Biochemist: The target is a phosphotransferase system EIIB component type 2/3 domain-containing protein from the Terrabacteria group.

Target sequence: MSKKTIIVACASSMITSTMAANKIREIAKTNGLPEPRILQLKFSEVAGALESNQIDFIVPTGKLQENVTKGIKVIPGTPFVTGVNEEKSESLVLEALKELD

Starting nanobody, numbered sequentially along the chain: EVQLVESGGGVVQPGGSLRLSCAASGFILSYMLNYWYRQAAGIERELIASILRRGRLRYVDSVKGRFTISRDNSENTMYLQMNSLRAEDTGLYYCAALLWSPDSEDVYWGQGTLVTVSS

Structural biologist: The structures, and every verdict on whether a swap helps, harms or maintains binding, are computed rather than measured.

Biochemist: The first step is R58S, in the binder's CDR2. What does that arginine touch, and how does serine fare?

Structural biologist: Arg58 forms a salt bridge with target Glu86, though it also lies near the positive charge of target Lys23. The variant is expected to be a far weaker binder, so the starting design remains our baseline. No reliable bound arrangement emerges with serine, which suggests that the arginine's contribution outweighs any repulsion.

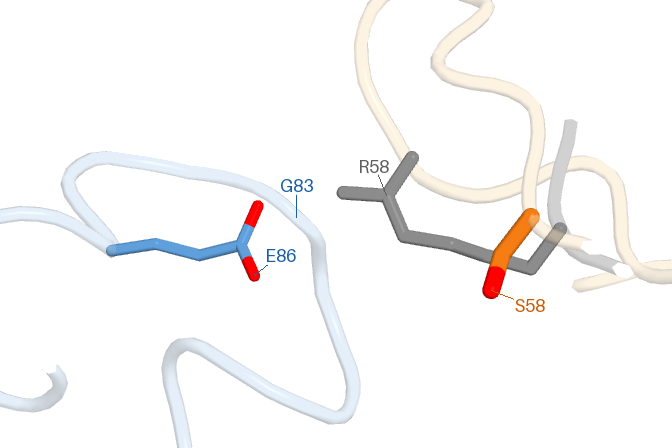
R58S near target Gly83 and Glu86, with the old side chain gray, the new one orange and target residues blue. Throughout, dashed lines are the polar contacts of just the one model drawn; only those that persist from model to model count as bonds in the text.

Biochemist: What about R54S, in the same loop?

Structural biologist: Arg54 rests against target Val84. With serine we expect a stronger binder, and this becomes the baseline. Ser54 makes a backbone-to-backbone hydrogen bond with target Thr82, and both contacts Gly83 and hydrogen bonds to its backbone. A smaller side chain probably lets the loop settle against the target's main chain.

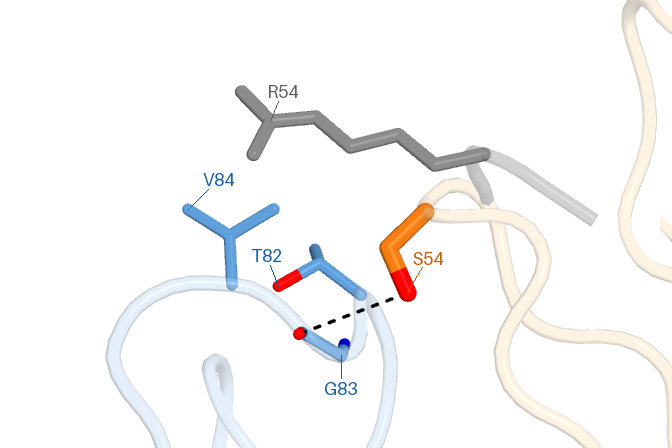
R54S beside target Thr82, Gly83 and Val84.

Biochemist: And Y35D, in CDR1?

Structural biologist: Tyr35 lies against Ile15 and Met19 on a target helix. A much weaker binder is predicted, so tyrosine stays. Aspartate only grazes Ile15, and binder Leu52 loses its contact with Met19 too. The likely problem is that a short, charged group cannot cover this hydrophobic patch as an aromatic ring does.

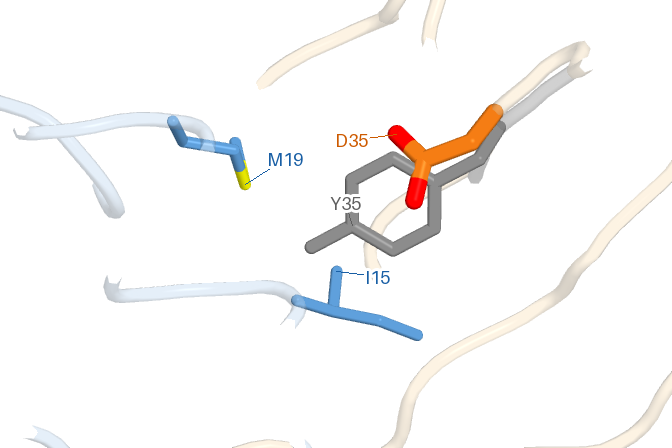
Y35D with target Ile15 and Met19.

Biochemist: The next step, D103E, lengthens an acidic side chain in CDR3. What happens?

Structural biologist: Asp103 only brushes target Ala11 and Lys63. The glutamate version is expected to be a stronger binder and takes over as the baseline. It brushes the same residues, so the contacts don't explain the gain. Longer reach toward the positive charge of Lys63 is one possibility.

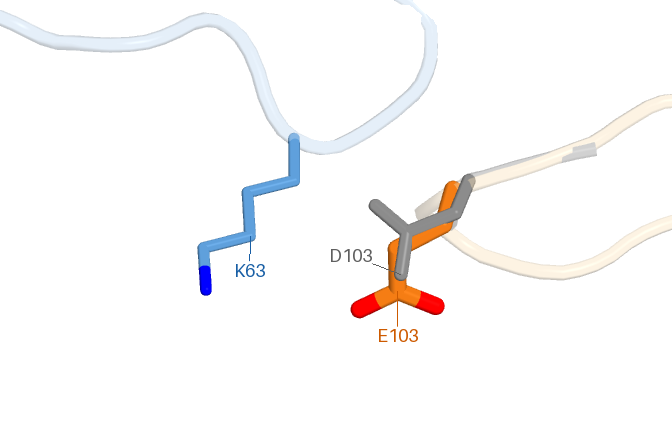
D103E near target Lys63.

Biochemist: Back in CDR2, how does S54N compare?

Structural biologist: Ser54 hydrogen bonds to the backbone of target Thr82 and Gly83. Predicted binding is about the same, and the baseline keeps serine. Asparagine also bonds to both residues, although neighboring binder Arg53 loses its backbone bond to Thr82. Either compact polar side chain seems to fit.

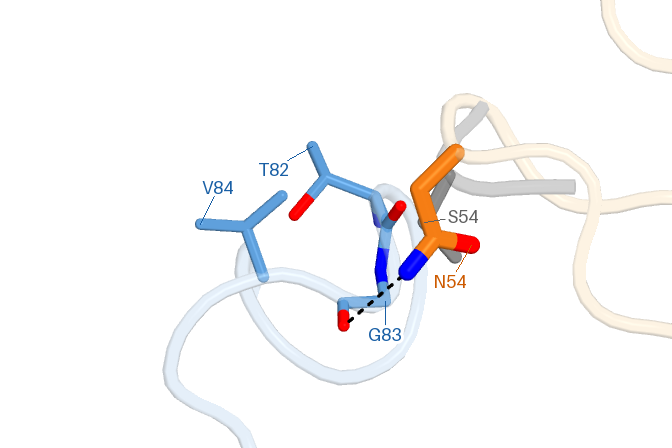
S54N alongside target Thr82, Gly83 and Val84.

Biochemist: E105D shortens an acidic side chain in CDR3. What surrounds it?

Structural biologist: Glu105 nestles against target Ala11, Ser13 and Thr16, hydrogen bonding to the backbone of Ser12 and Ser13 and the side chains of Ser13 and Thr16. This swap is expected to give a far weaker binder and is dropped. Aspartate still bonds to those partners but no longer packs against Thr16. In the binder's framework, Leu47 loses target Thr18 and Asp61 loses its salt bridge to target Lys29. Perhaps the whole binder shifts to bring the shorter acid within reach.

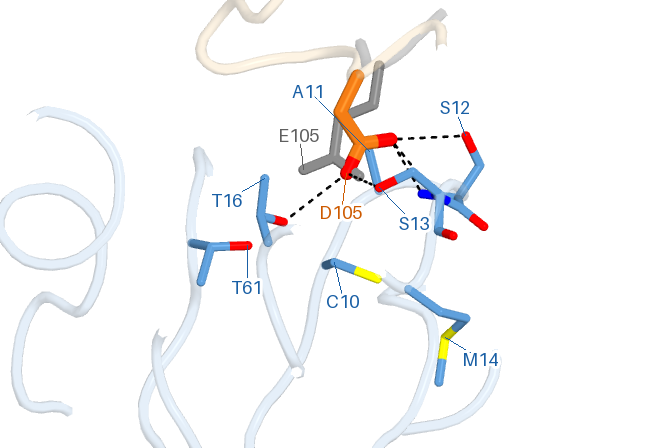
E105D among target Ala11, Ser12, Ser13 and Thr16.

Biochemist: What does R56S do in CDR2?

Structural biologist: Arg56 pairs with target Glu86 in a salt bridge. Expected binding is essentially unchanged, and the baseline stays put. Serine makes no lasting contact with the target, so this bridge appears dispensable, possibly because binder Arg58 also pairs with Glu86.

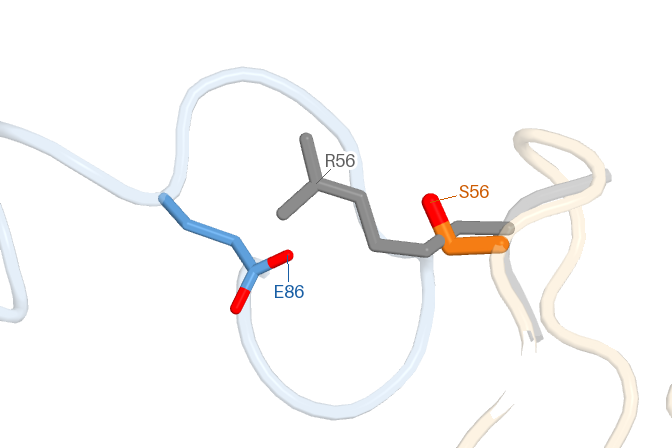
R56S near target Glu86.

Biochemist: And an acid in that loop, with S54E?

Structural biologist: Ser54 holds the target backbone at Thr82 and Gly83. Glutamate is expected to make a weaker binder, so it isn't kept. It gives up those hydrogen bonds and leans on target Val84, as arginine did, while binder Arg56 trades its Glu86 bridge for contacts with Gly83 and Val84. Long side chains of either charge seem to hinder a close approach here.

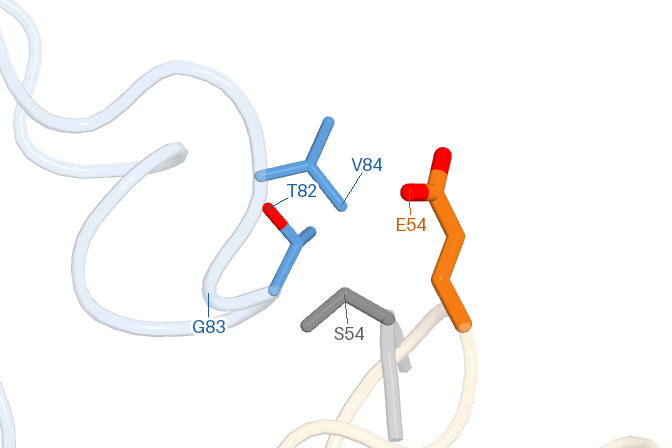
S54E with target Thr82, Gly83 and Val84.

Biochemist: How about a step with two swaps, R56K+L98I?

Structural biologist: Arg56 has its bridge to target Glu86, and Leu98 in CDR3 lightly touches target Ser13 and Thr16. Together the swaps are predicted to yield a much weaker binder, and the pair is set aside. Lysine preserves the bridge. Ile98 meets target Ile15, while binder Val107 moves from Ile15 to Ser13. That repacking could be costly, but this step alone cannot separate the two swaps.

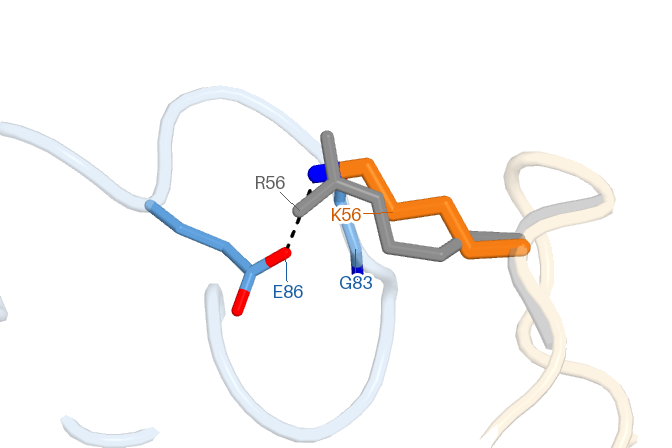
The R56K swap beside target Gly83 and Glu86.

Biochemist: What comes of E105S?

Structural biologist: Glu105 carries the hydrogen bond network around target Ser12, Ser13 and Thr16. We expect a far weaker binder with serine, so glutamate remains. The variant has no dependable placement on the target. Serine presumably lacks both the reach and the charge to engage that cluster of backbone amides and hydroxyls.

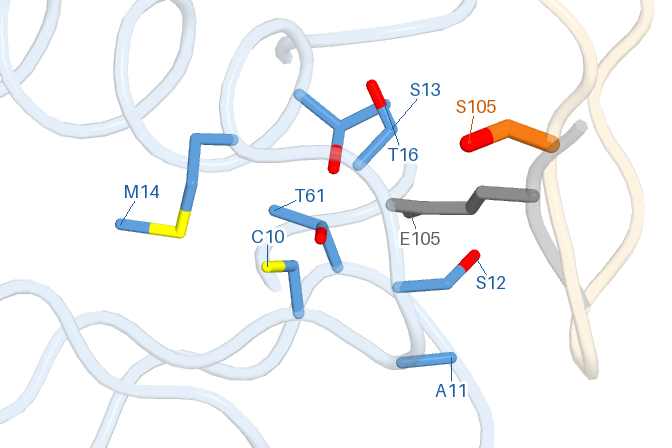
E105S among target Ala11, Ser12, Ser13 and Thr16.

Biochemist: S54T adds a methyl group in CDR2. Does it matter?

Structural biologist: Ser54 sits against target Gly83, bonding to it and to Thr82. The two versions are expected to bind about equally, and serine is retained. Threonine keeps the backbone bond to Thr82 but loses the bond to Gly83, and binder Leu52 slips off target Met19. The Thr82 backbone pairing, shared by serine, asparagine and threonine, may be what counts most.

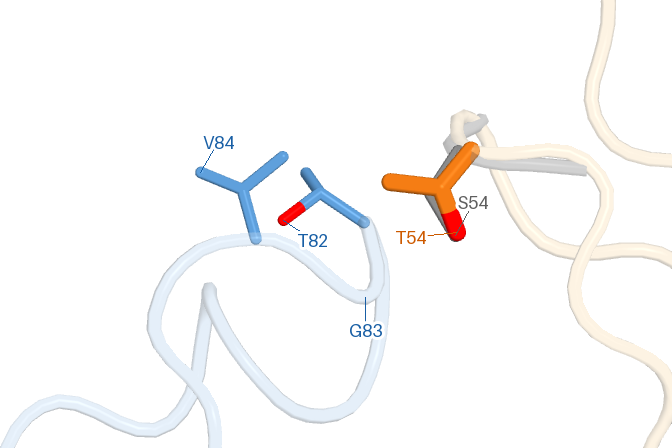
S54T next to target Thr82, Gly83 and Val84.

Biochemist: And E103S, in CDR3?

Structural biologist: Glu103 makes only glancing contact with target Ala11 and Lys63. The prediction is a weaker binder, leaving the baseline as it is. Serine still skims Ala11 but no longer reaches Lys63. That fits a loose electrostatic attraction between glutamate and the lysine, though such faint contacts are thin evidence.

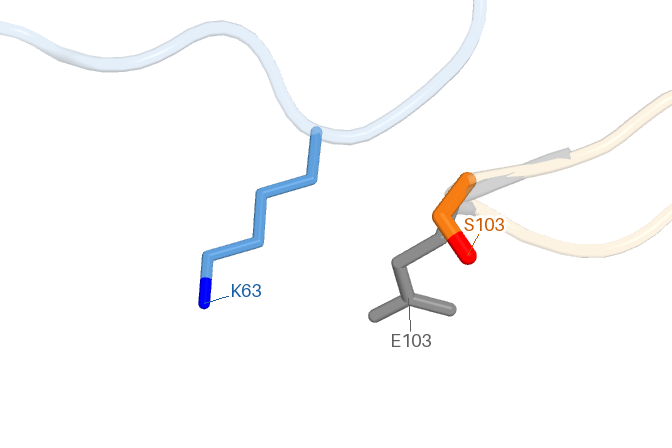
E103S near target Lys63.

Biochemist: E105Q keeps the length and removes the charge. How does it fare?

Structural biologist: Glu105 accepts hydrogen bonds from target Ser12, Ser13 and Thr16. The glutamine variant is expected to be a far weaker binder and is discarded. No convincing complex is predicted for it. Since the two side chains are nearly the same size, the site probably needs the negatively charged carboxylate itself.

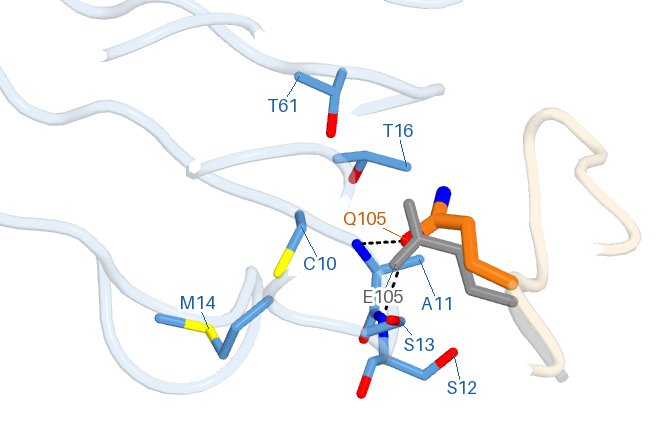
E105Q with target Ala11, Ser12, Ser13 and Thr16.

Biochemist: What about R56K by itself?

Structural biologist: In the baseline, Arg56 has only its salt bridge to target Glu86. Lysine is expected to give a stronger binder, and it is carried forward. It keeps the bridge while also touching target Gly83 and hydrogen bonding to its backbone, which may explain the gain. This points to L98I, alone or through the combination, as the liability in the earlier pair.

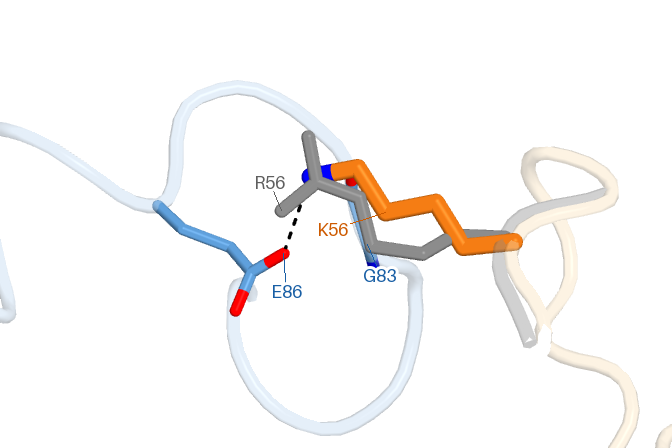
R56K with target Gly83 and Glu86.

Biochemist: The next step changes two CDR2 neighbors, R53L+S54N. What is predicted?

Structural biologist: Arg53 lies against target Thr82, Ser54 lies against Gly83, and both bond to the Thr82 backbone. The double variant is expected to be a stronger binder and becomes the baseline. Leu53 keeps the Thr82 contact without the hydrogen bond, while Asn54 bonds to Thr82 and Gly83 and reaches Val84. Binder Leu33 and Leu98 also gain contacts with target Val81 and Ile15, respectively, so better packing is a plausible cause. S54N made little difference on an earlier baseline, but R53L has no separate test, so the credit goes to the pair.

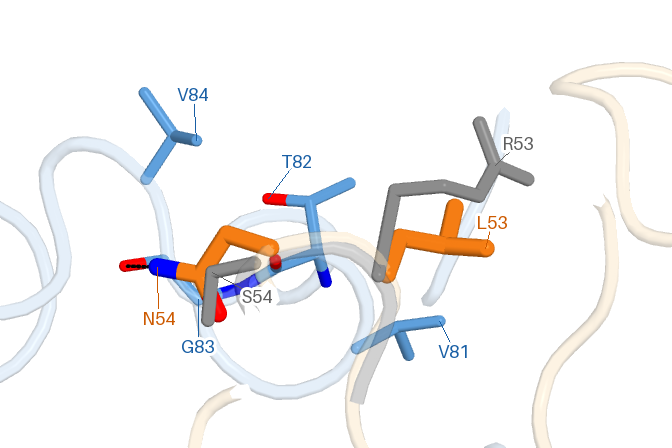
R53L+S54N beside target Val81, Thr82, Gly83 and Val84.

Biochemist: How does L33I turn out, in CDR1?

Structural biologist: Leu33 now presses against target Val81. A weaker binder is expected with isoleucine, so leucine stays. Ile33 only skims target Met19 and Val81, and contacts gained by binder Leu52, Leu53 and Leu98 apparently don't compensate. Branching closer to the backbone probably leaves it the wrong shape to meet Val81.

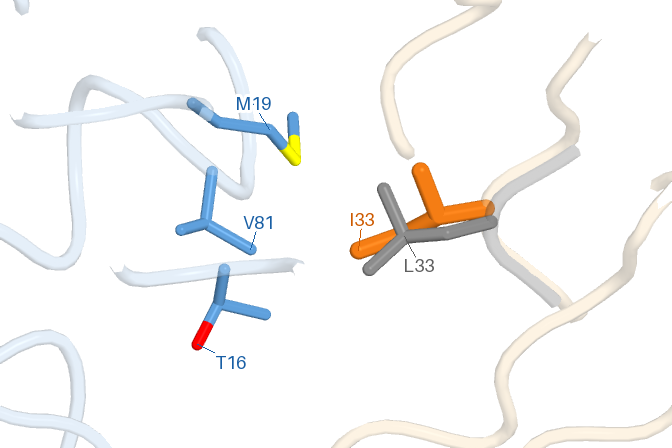
L33I with target Thr16, Met19 and Val81.

Biochemist: And E105D on the present baseline?

Structural biologist: Glu105 still contacts target Ala11, Ser13 and Thr16, with its hydrogen bonds intact. Aspartate is again expected to make a weaker binder, though by less than before, and is not adopted. It bonds to Ser12, Ser13 and Thr16 but loses the packing against Thr16. New contacts from binder Tyr37 to target Ile15 and from binder Leu98 to Thr16 may soften the cost of its shorter reach.

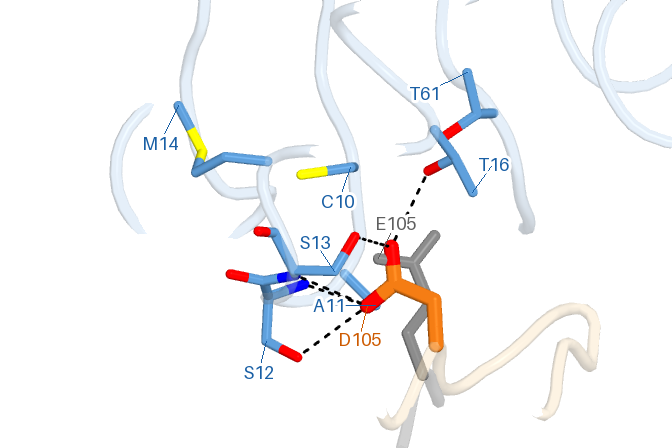
E105D beside target Ala11, Ser12, Ser13 and Thr16.

Biochemist: Which design ranks highest overall?

Structural biologist: The one carrying R53L+R54N+R56K+D103E relative to the start. It is expected to be a far stronger binder than the starting nanobody, and its interface is predicted with confidence.

Its sequence is: EVQLVESGGGVVQPGGSLRLSCAASGFILSYMLNYWYRQAAGIERELIASILLNGKLRYVDSVKGRFTISRDNSENTMYLQMNSLRAEDTGLYYCAALLWSPESEDVYWGQGTLVTVSS

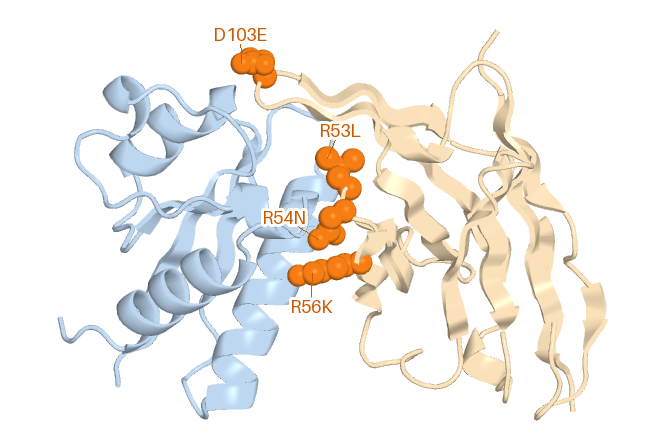
The whole final complex, with the target pale blue, the binder pale orange and side chains that differ from the start as orange spheres.

Biochemist: So what does this target want from a binder?

Structural biologist: The predictions favor glutamate at binder position 105, with both the charge and the length to engage target Ser12, Ser13 and Thr16. They favor an aromatic Tyr35 over target Ile15 and Met19, Leu33 against target Val81, and a positive Arg58 facing target Glu86. Along the target's Thr82 to Val84 stretch, they prefer a compact polar residue at binder position 54, best as asparagine paired with Leu53, and lysine at 56. At the edge, glutamate suits position 103 near target Lys63. Binder Trp100 covers target Thr78, Val81 and Thr82, and binder Pro102 pairs with the Lys63 backbone, though no swap tests either.

The predictions argue against shortening or neutralizing binder Glu105, putting aspartate at 35 or serine at 58 or 103, and placing a long charged residue at 54. Even isoleucine for leucine is disfavored at 33, and probably at 98.